Scientist: One residue stands out on this target, the intracellular proteinase inhibitor from Planifilum fulgidum: a strand glutamate, the second of two side by side, with greasy residues close by in the sequence. What should an antibody bring to it? Here are the sequences, numbered sequentially along each chain.
Target: MAFRLTLENVGESPVRLTDQRARLSVGYLKEEQGVWEQELDALAGVTIPPGKSVQATATWRVDVPPGKYMVFLKGLTFSADGKQKLQDVGLGLFFVP
Starting antibody: VH: QVQLVQSGAELKKPGSSVKVSCKASGYNFTKSYMNWVKQAPGQGLEWIGRIKPDTGITHYNQDFKDKATLTVDKSTNTAYMELSSLRSEDTAVYYCARTALLILRDWGQGTLVTVSS VL: DIQMTQSPSTLSASVGDRVTITCKASENVNNNVSWYQQKPGKAPKLLIYGASLRATGVPSRFSGSGSGTDFTLTISSLQPDDFATYYCGQSRYQPTTFGQGTKVEVK

Predicted complex (target, then binder):
Amino acid sequence: MAFRLTLENVGESPVRLTDQRARLSVGYLKEEQGVWEQELDALAGVTIPPGKSVQATATWRVDVPPGKYMVFLKGLTFSADGKQKLQDVGLGLFFVP
Amino acid sequence: QVQLVQSGAELKKPGSSVKVSCKASGYNFTKSYMNWVKQAPGQGLEWIGRIKPDTGITHYNQDFKDKATLTVDKSTNTAYMELSSLRSEDTAVYYCARTALLILRDWGQGTLVTVSS
Amino acid sequence: DIQMTQSPSTLSASVGDRVTITCKASENVNNNVSWYQQKPGKAPKLLIYGASLRATGVPSRFSGSGSGTDFTLTISSLQPDDFATYYCGQSRYQPTTFGQGTKVEVK
Repeated sequence: MAFRLTLENVGESPVRLTDQRARLSVGYLKEEQGVWEQELDALAGVTIPPGKSVQATATWRVDVPPGKYMVFLKGLTFSADGKQKLQDVGLGLFFVP
Repeated sequence: QVQLVQSGAELKKPGSSVKVSCKASGYNFTKSYMNWVKQAPGQGLEWIGRIKPDTGITHYNQDFKDKATLTVDKSTNTAYMELSSLRSEDTAVYYCARTALLILRDWGQGTLVTVSS
Repeated sequence: DIQMTQSPSTLSASVGDRVTITCKASENVNNNVSWYQQKPGKAPKLLIYGASLRATGVPSRFSGSGSGTDFTLTISSLQPDDFATYYCGQSRYQPTTFGQGTKVEVK
């Protein structure tokens, strides 16, 4: 399974991603447990100007039971308007046949 | 089945410290953040911070950064929270809670810490 | 920090009533809202996550809705076991923050 993540700056100021690498994670809803994650090097140390985007990709060799899964981003750290923030983001649900 | 079993109640004097334990079972301890939450008597819930057991990475609520220290012992699947320089406003029930899917899914039974002179 | 404001603070209800509790976030938290039930002397118990997803083992009479800043927990037909305090919480931004709680008590 291939993931493409796009982060868009919809604000008026540059967004500076810190050097701390965010993790793309997959969790199994039935067991409510994480089953896979990958650090996203493409998101570390990047500045996103207003109206611009950065992309990151990851590939997961699916090795889990059929069922409902959640994909999410953990530990996104950034500065915007002089403030540092840490954010965890649910990205969506999908099925493994 | 996930279980989080916390150490027993503590009675402490102002200025001392306390270390609360949370022993985990029923899941891969290294793969989930362990969180700590404060509930003062008759009050709501206040998030203290979290630790990732495999890396030791911590994130603290700024209000607790100089109060709480989070550690783990992977060999015993146990998380610890140490509270320093205890004051009467630190009197509370403290919970450990496991993150699953970005949520505080599984909670320990709570540990009452009482600070009185 | 994101402030979560619950209403009402206390709600008196009878078994069989439809109960609605609201939670308002001071900023957009997308759907990163959870609802917890807590009984005296017990730890909080997760009911709803992702604003609308029931946790494993939670009865279908519990439902959640909302996104952005306005969120609702609904109990479609209140049962004796449902008299408790309920908390919303947001997890989009650190620190994780909770509402002040809604006590649901016997009318």

Colleague: Glu32, then, is a natural place to start thinking about charge. We can take the substitutions round by round, each tried on the incumbent, the best design so far. Structures and outcomes alike are computed: a structure prediction model scores each interface, and nothing here is measured.

Scientist: Begin with heavy Y27P in CDR-H1 and heavy L101H in CDR-H3. Does the double variant bind the target more tightly than the incumbent does?

Colleague: No, less tightly, by prediction. The starting antibody stays the incumbent. The model settles on no reliable placement for either residue, before or after, so the contacts can't explain the result.

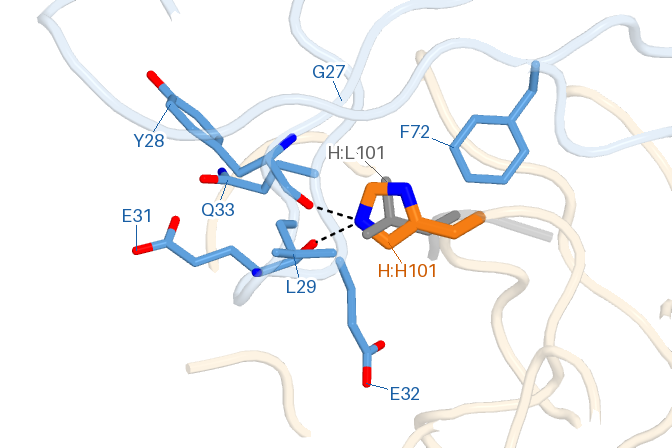
Heavy L101H, with the old side chain gray, the new one orange and target residues, including Leu29, Glu32 and Phe72, blue. Only one of the repeated predictions is pictured each time, with dashes for its possible hydrogen bonds; the text follows the consensus of the predictions, so the two can differ.

Scientist: Next come heavy I57E in CDR-H2 and light N32F in CDR-L1. Do they weaken the interaction?

Colleague: No, the interaction is predicted to tighten, and both are carried forward. Light Phe32 now lies against the target's Met70, Gly90, Leu91 and Gly92, where Asn32 had no dependable position. Heavy Glu57 makes no lasting contact. A large aromatic ring probably suits that apolar patch better than a polar amide, though the two substitutions came together.

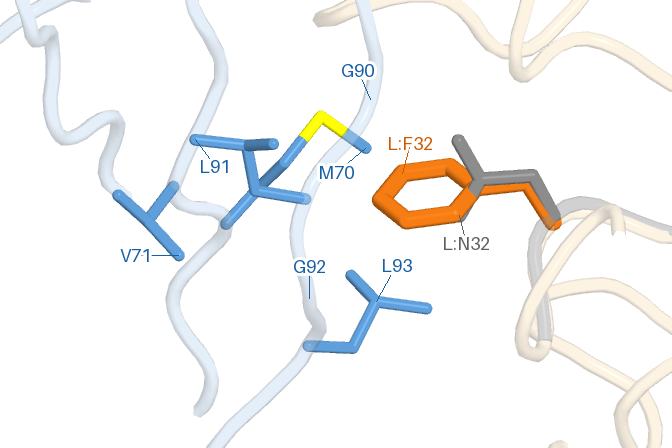
Light N32F near the target's Met70, Leu91 and Leu93, with the old binder laid onto the new pose.

Scientist: Light N31E is its neighbor in CDR-L1. Would one anticipate this variant to bind the target less well than the incumbent?

Colleague: No; better binding is predicted, and Glu31 joins the incumbent. Yet the contacts don't show why: Asn31 rests against the target's Leu93, while Glu31 only grazes it.

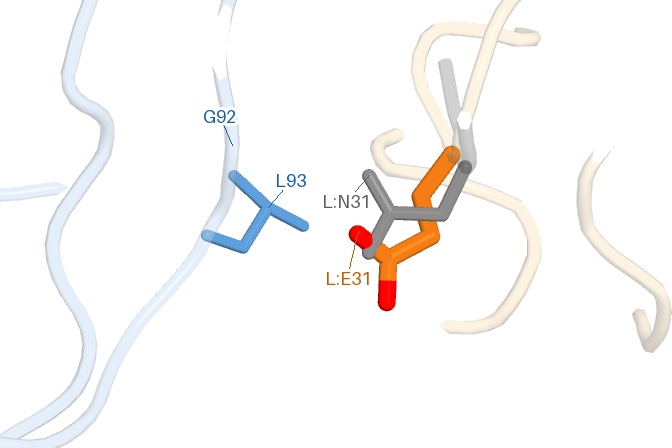
Light N31E beside the target's Gly92 and Leu93.

Scientist: Now three at once: heavy I103R in CDR-H3, light L53F in CDR-L2 and light Y93L in CDR-L3. Explain what they do to binding.

Colleague: They are predicted to impair it, so the incumbent stands. Heavy Ile103 touches the target's Leu29 and Met70 lightly; Arg103 forms a salt bridge with Glu32 instead. Light Phe53 keeps Leu53's contact with Lys68 and adds Leu29, and light Leu93 stays on Val89 as Tyr93 did. The visible contacts look no poorer, so they leave the loss unexplained.

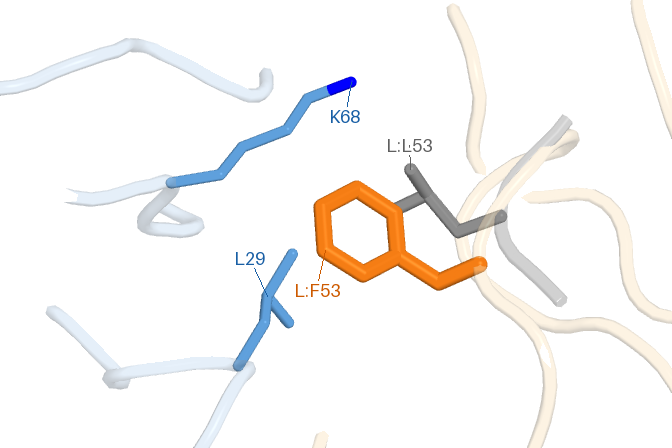
Light L53F in the triple variant, near the target's Leu29 and Lys68.

Scientist: Keep Tyr93, then, and try only heavy I103R with light L53F. Does that pair bind more tightly than the incumbent?

Colleague: No, less tightly, the model predicts, and neither is kept. Arg103 again pairs with the target's Glu32, and Phe53 lies on Lys68 and Leu93. So restoring Tyr93 isn't enough to rescue the design.

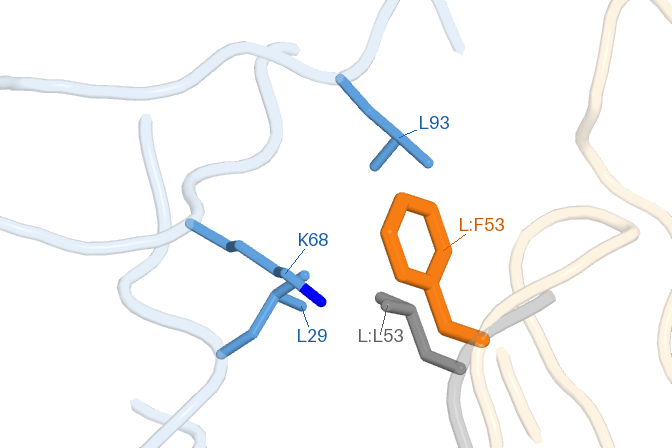
Light L53F in the double variant, near the target's Leu29, Lys68 and Leu93.

Scientist: And heavy I103R by itself? Does it weaken the interaction?

Colleague: Yes, it is predicted to weaken it, and here the substitution stands alone. Ile103 stays. The salt bridge to the target's Glu32 forms even so. In the incumbent, heavy Arg98 and Arg105 already pair with that glutamate, so a third arginine may be redundant.

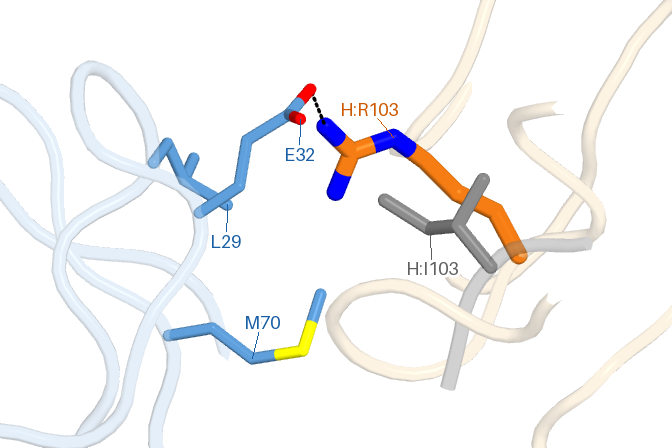
Heavy I103R near the target's Leu29, Glu32 and Met70.

Scientist: Then consider heavy K52D in CDR-H2, heavy R105F in CDR-H3 and light Y93L in CDR-L3. Would one anticipate this variant to bind less well than the incumbent?

Colleague: Yes, the model predicts weaker binding, and all three are dropped. Heavy Arg105 both lies against the target's Glu32 and forms a salt bridge with it; Phe105 keeps only the packing. An uncharged ring can't replace that charge pairing, which may contribute. Position 52 has no lasting contact either way, and light Leu93 stays on Val89.

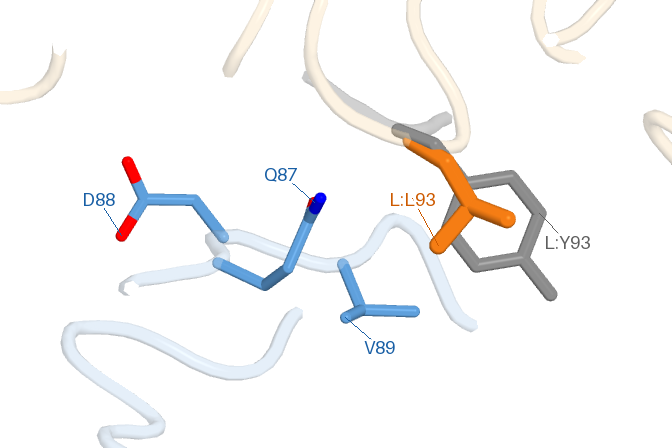
Light Y93L near the target's Gln87, Asp88 and Val89.

Scientist: Light Q94N in CDR-L3 shortens a side chain and keeps its amide. Explain what it does to binding.

Colleague: It is predicted to impair binding, so Gln94 remains. Both residues use their backbone to hydrogen-bond with the target's Gln87, but Gln94's side chain also bonds to the backbone of Asp88, and Asn94's doesn't. The shorter reach may be part of the cause. The heavy Arg98 salt bridge with Glu32 disappears too.

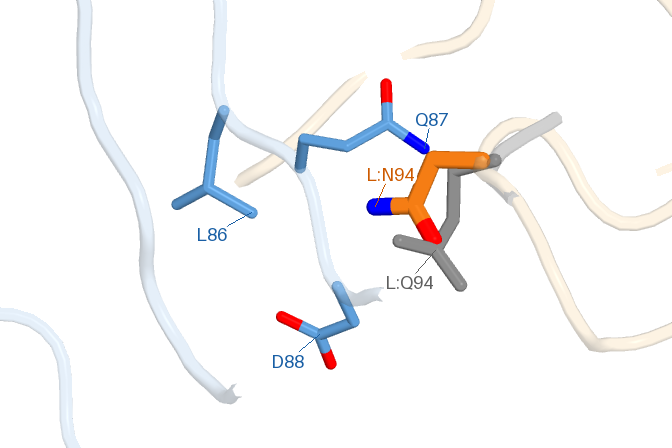
Light Q94N near the target's Leu86, Gln87 and Asp88.

Scientist: Next, heavy R50K in CDR-H2, heavy L101M in CDR-H3 and light F32S in CDR-L1. Does this variant bind more tightly than the incumbent?

Colleague: No, far less tightly, by prediction, and the incumbent is unchanged. None of the new residues has a reliable placement. Before, Arg50 pairs with the target's Asp88, Leu101 sits among Gly27, Leu29, Glu32, Met70 and Phe72, and light Phe32 covers the Met70 and Leu91 patch. Small, polar Ser32 is a poor substitute for that ring, which may matter here, but the three can't be separated.

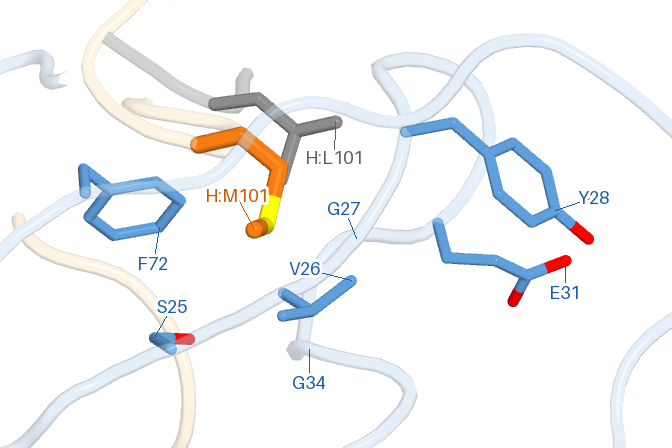
Heavy L101M near the target's Gly27, Tyr28 and Phe72.

Scientist: What about heavy H59L in CDR-H2, light F32I in CDR-L1 and light G50W in CDR-L2? Do they weaken the interaction?

Colleague: Yes, they are predicted to weaken it, and none is kept. The whole pose shifts. Light Ile32 only brushes the target's Gly90, while Trp50 moves onto Met70 and Gly90. Heavy Leu59 stays against Leu86, as His59 did. Ile32 is smaller than Phe32 and may cover less of the patch, with Trp50 not making up for it.

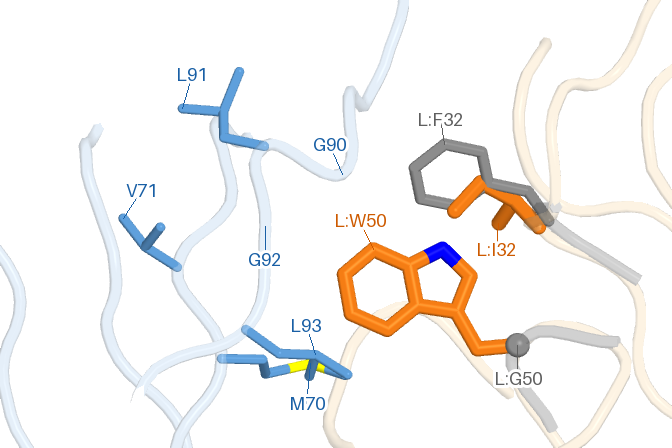
Light F32I and G50W near the target's Met70, Gly90 and Leu91, with the old binder laid onto the new pose.

Scientist: Three in CDR-L2 now: light S52D, L53F and A55R. Would one anticipate this variant to bind less well than the incumbent?

Colleague: No; better binding is predicted, and all three are carried forward. Asp52 gains a salt bridge with the target's Lys68, and Arg55 gains one with Glu32; Ser52 and Ala55 had no lasting contact. Phe53 reaches Leu29 and Lys30 as well as Lys68. The paired opposite charges plausibly help, even though heavy Arg98 loses its own bridge to Glu32.

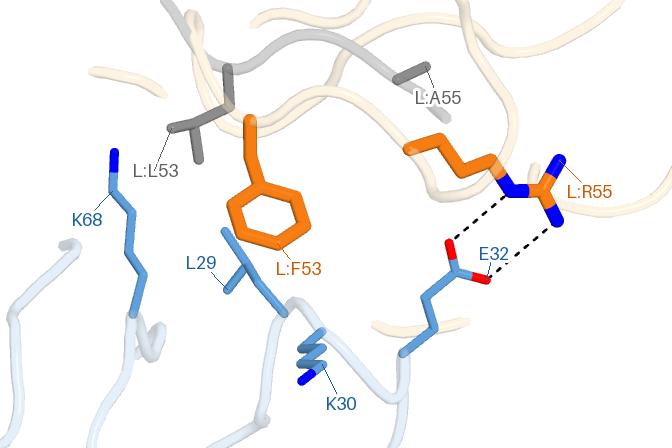
Light L53F and A55R near the target's Leu29, Lys30, Glu32 and Lys68.

Scientist: On that new incumbent, take heavy R50I in CDR-H2 with light S91G and Y93L in CDR-L3. Explain what they do to binding.

Colleague: They are predicted to enhance it, and all three stay. Heavy Ile50 gives up Arg50's salt bridge with the target's Asp88 and merely skims Leu86. But heavy Tyr33 now hydrogen-bonds to Asp88 and to the backbone of Gly75, which may compensate. Light Leu93 remains on Val89, and Gly91 loses only a faint contact with Gly90.

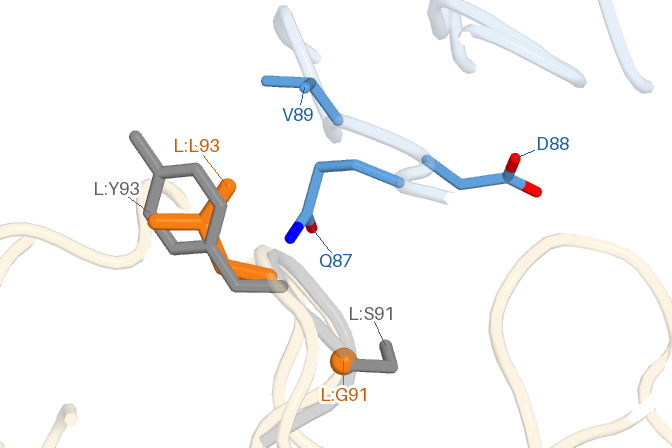
Light S91G and Y93L near the target's Gln87, Asp88 and Val89.

Scientist: Heavy K52F in CDR-H2, alone. Does it bind more tightly than the incumbent?

Colleague: No, just as tightly, by prediction, so Lys52 stays. Lys52 lies against the target's Leu86, and Phe52 touches it more lightly. That contact seems to carry little weight.

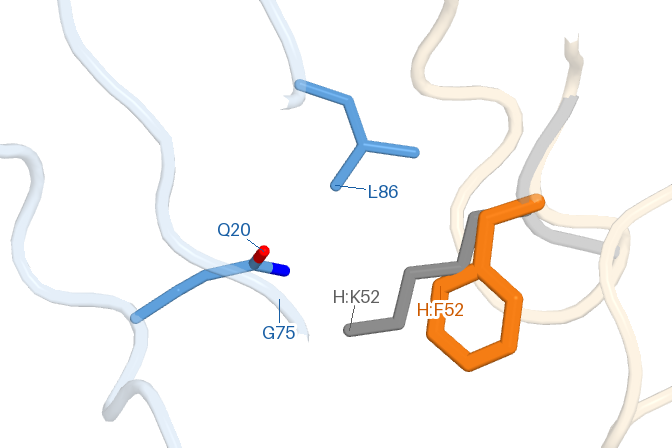
Heavy K52F near the target's Gln20, Gly75 and Leu86.

Scientist: Then heavy K52D in CDR-H2, heavy I103R in CDR-H3 and light R55K in CDR-L2. Do they weaken the interaction?

Colleague: No, the interaction is predicted to tighten, and all three are adopted. Heavy Arg103 forms a salt bridge with the target's Glu32, while light Lys55 gives up the one Arg55 held. Arg103 may thus take over a role rather than duplicate it, unlike when it was tried alone. Asp52 just skims Leu86.

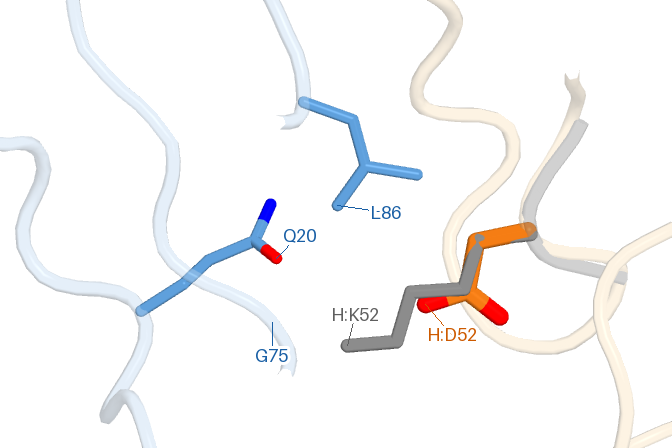
Heavy K52D near the target's Gln20, Gly75 and Leu86.

Scientist: Heavy L101N in CDR-H3, light F32V in CDR-L1 and light G50E in CDR-L2 come next. Would one anticipate this variant to bind less well than the incumbent?

Colleague: Yes, it is predicted to bind less well, and the incumbent holds. Heavy Asn101 keeps the target's Phe72 but loses Gly27, Glu32 and Met70. Light Val32 hardly meets Gly90, whereas Phe32 spans Met70 through Leu93. Glu50 gains packing but loses Gly50's backbone hydrogen bond to Lys68. Smaller or more polar side chains probably fill the greasy surface less well.

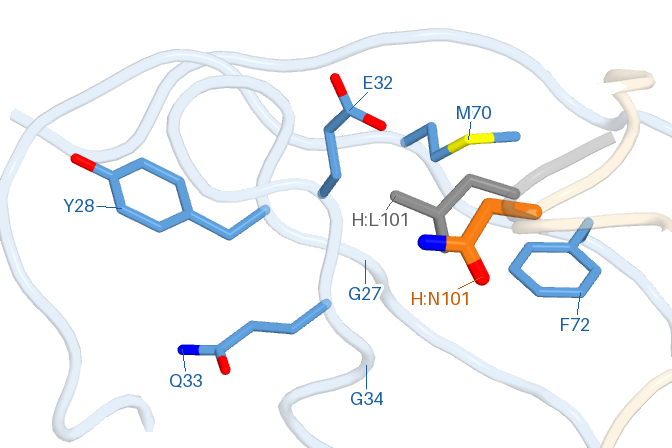
Heavy L101N near the target's Glu32, Met70 and Phe72.

Scientist: And heavy D52G in CDR-H2, light T56Y in CDR-L2 and light Q94S in CDR-L3? Explain what they do.

Colleague: They are predicted to leave binding essentially unchanged, so none is adopted. Light Ser94 loses Gln94's hydrogen bonds to the target's Gln87 and Asp88, heavy Gly52 grazes Leu86 as Asp52 did, and Tyr56 has no lasting contact. The contacts don't show what offsets the lost bonds.

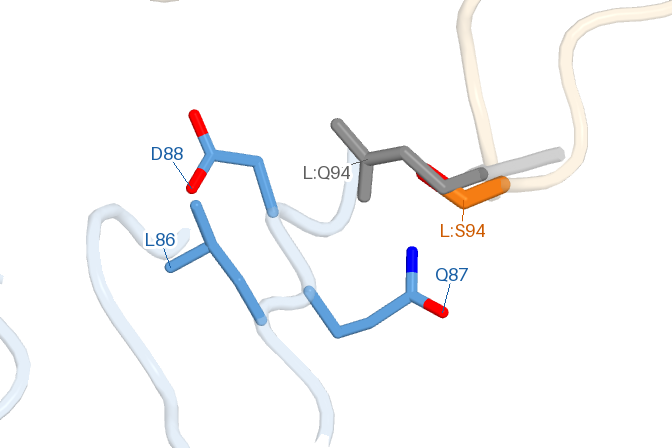
Light Q94S near the target's Leu86, Gln87 and Asp88.

Scientist: So which design ends up on top?

Colleague: The one that took in heavy K52D and I103R with light R55K. It is predicted to bind far better than the starting antibody, through a confidently modelled interface.
Final design: VH: QVQLVQSGAELKKPGSSVKVSCKASGYNFTKSYMNWVKQAPGQGLEWIGIIDPDTGETHYNQDFKDKATLTVDKSTNTAYMELSSLRSEDTAVYYCARTALLRLRDWGQGTLVTVSS VL: DIQMTQSPSTLSASVGDRVTITCKASENVNEFVSWYQQKPGKAPKLLIYGADFRKTGVPSRFSGSGSGTDFTLTISSLQPDDFATYYCGQGRLQPTTFGQGTKVEVK

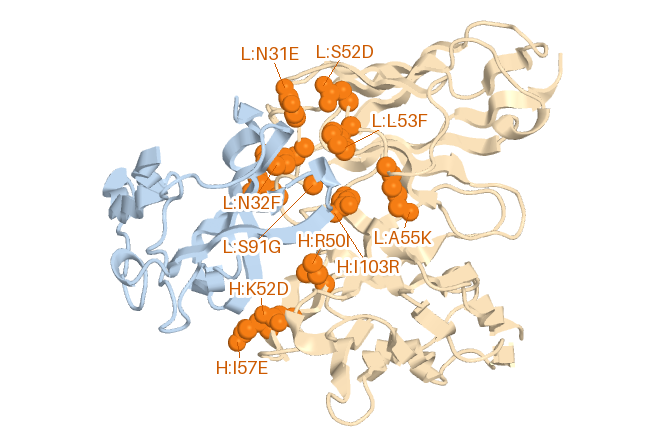
The whole final complex, target pale blue and binder pale orange, with side chains that differ from the start as orange spheres.

Scientist: What does this target want from a binder?

Colleague: The predictions favor a large aromatic at light 32, over Met70 and Gly90 to Leu93; Ser, Ile and Val there all came in losing groups. They favor Leu at heavy 101, against Met70 and Phe72; His, Met and Asn fared no better, again in company. Glu32 wants positive charge, now from heavy Arg103 and Arg105, but adding more isn't automatically useful. Lys68 suits acids, here light Glu31 and Asp52, and Glu31 was favored on its own.

Scientist: And the edges, and what to avoid?

Colleague: Heavy Tyr33, Glu57 and His59 supply polar contacts around Gly75, Gln20, Gln84 and Leu86. Light Gln94 is a sound default: Asn alone weakened predicted binding, though Ser in a group didn't. Heavy 52 looks tolerant. I'd be wary of bulk or charge at light Gly50, where Trp and Glu both sat in losing groups, and of positive charge near the target's Lys83, which heavy Lys65 already crowds. Light Leu93 and Phe53 depend on context, since each appeared in both losing and winning groups.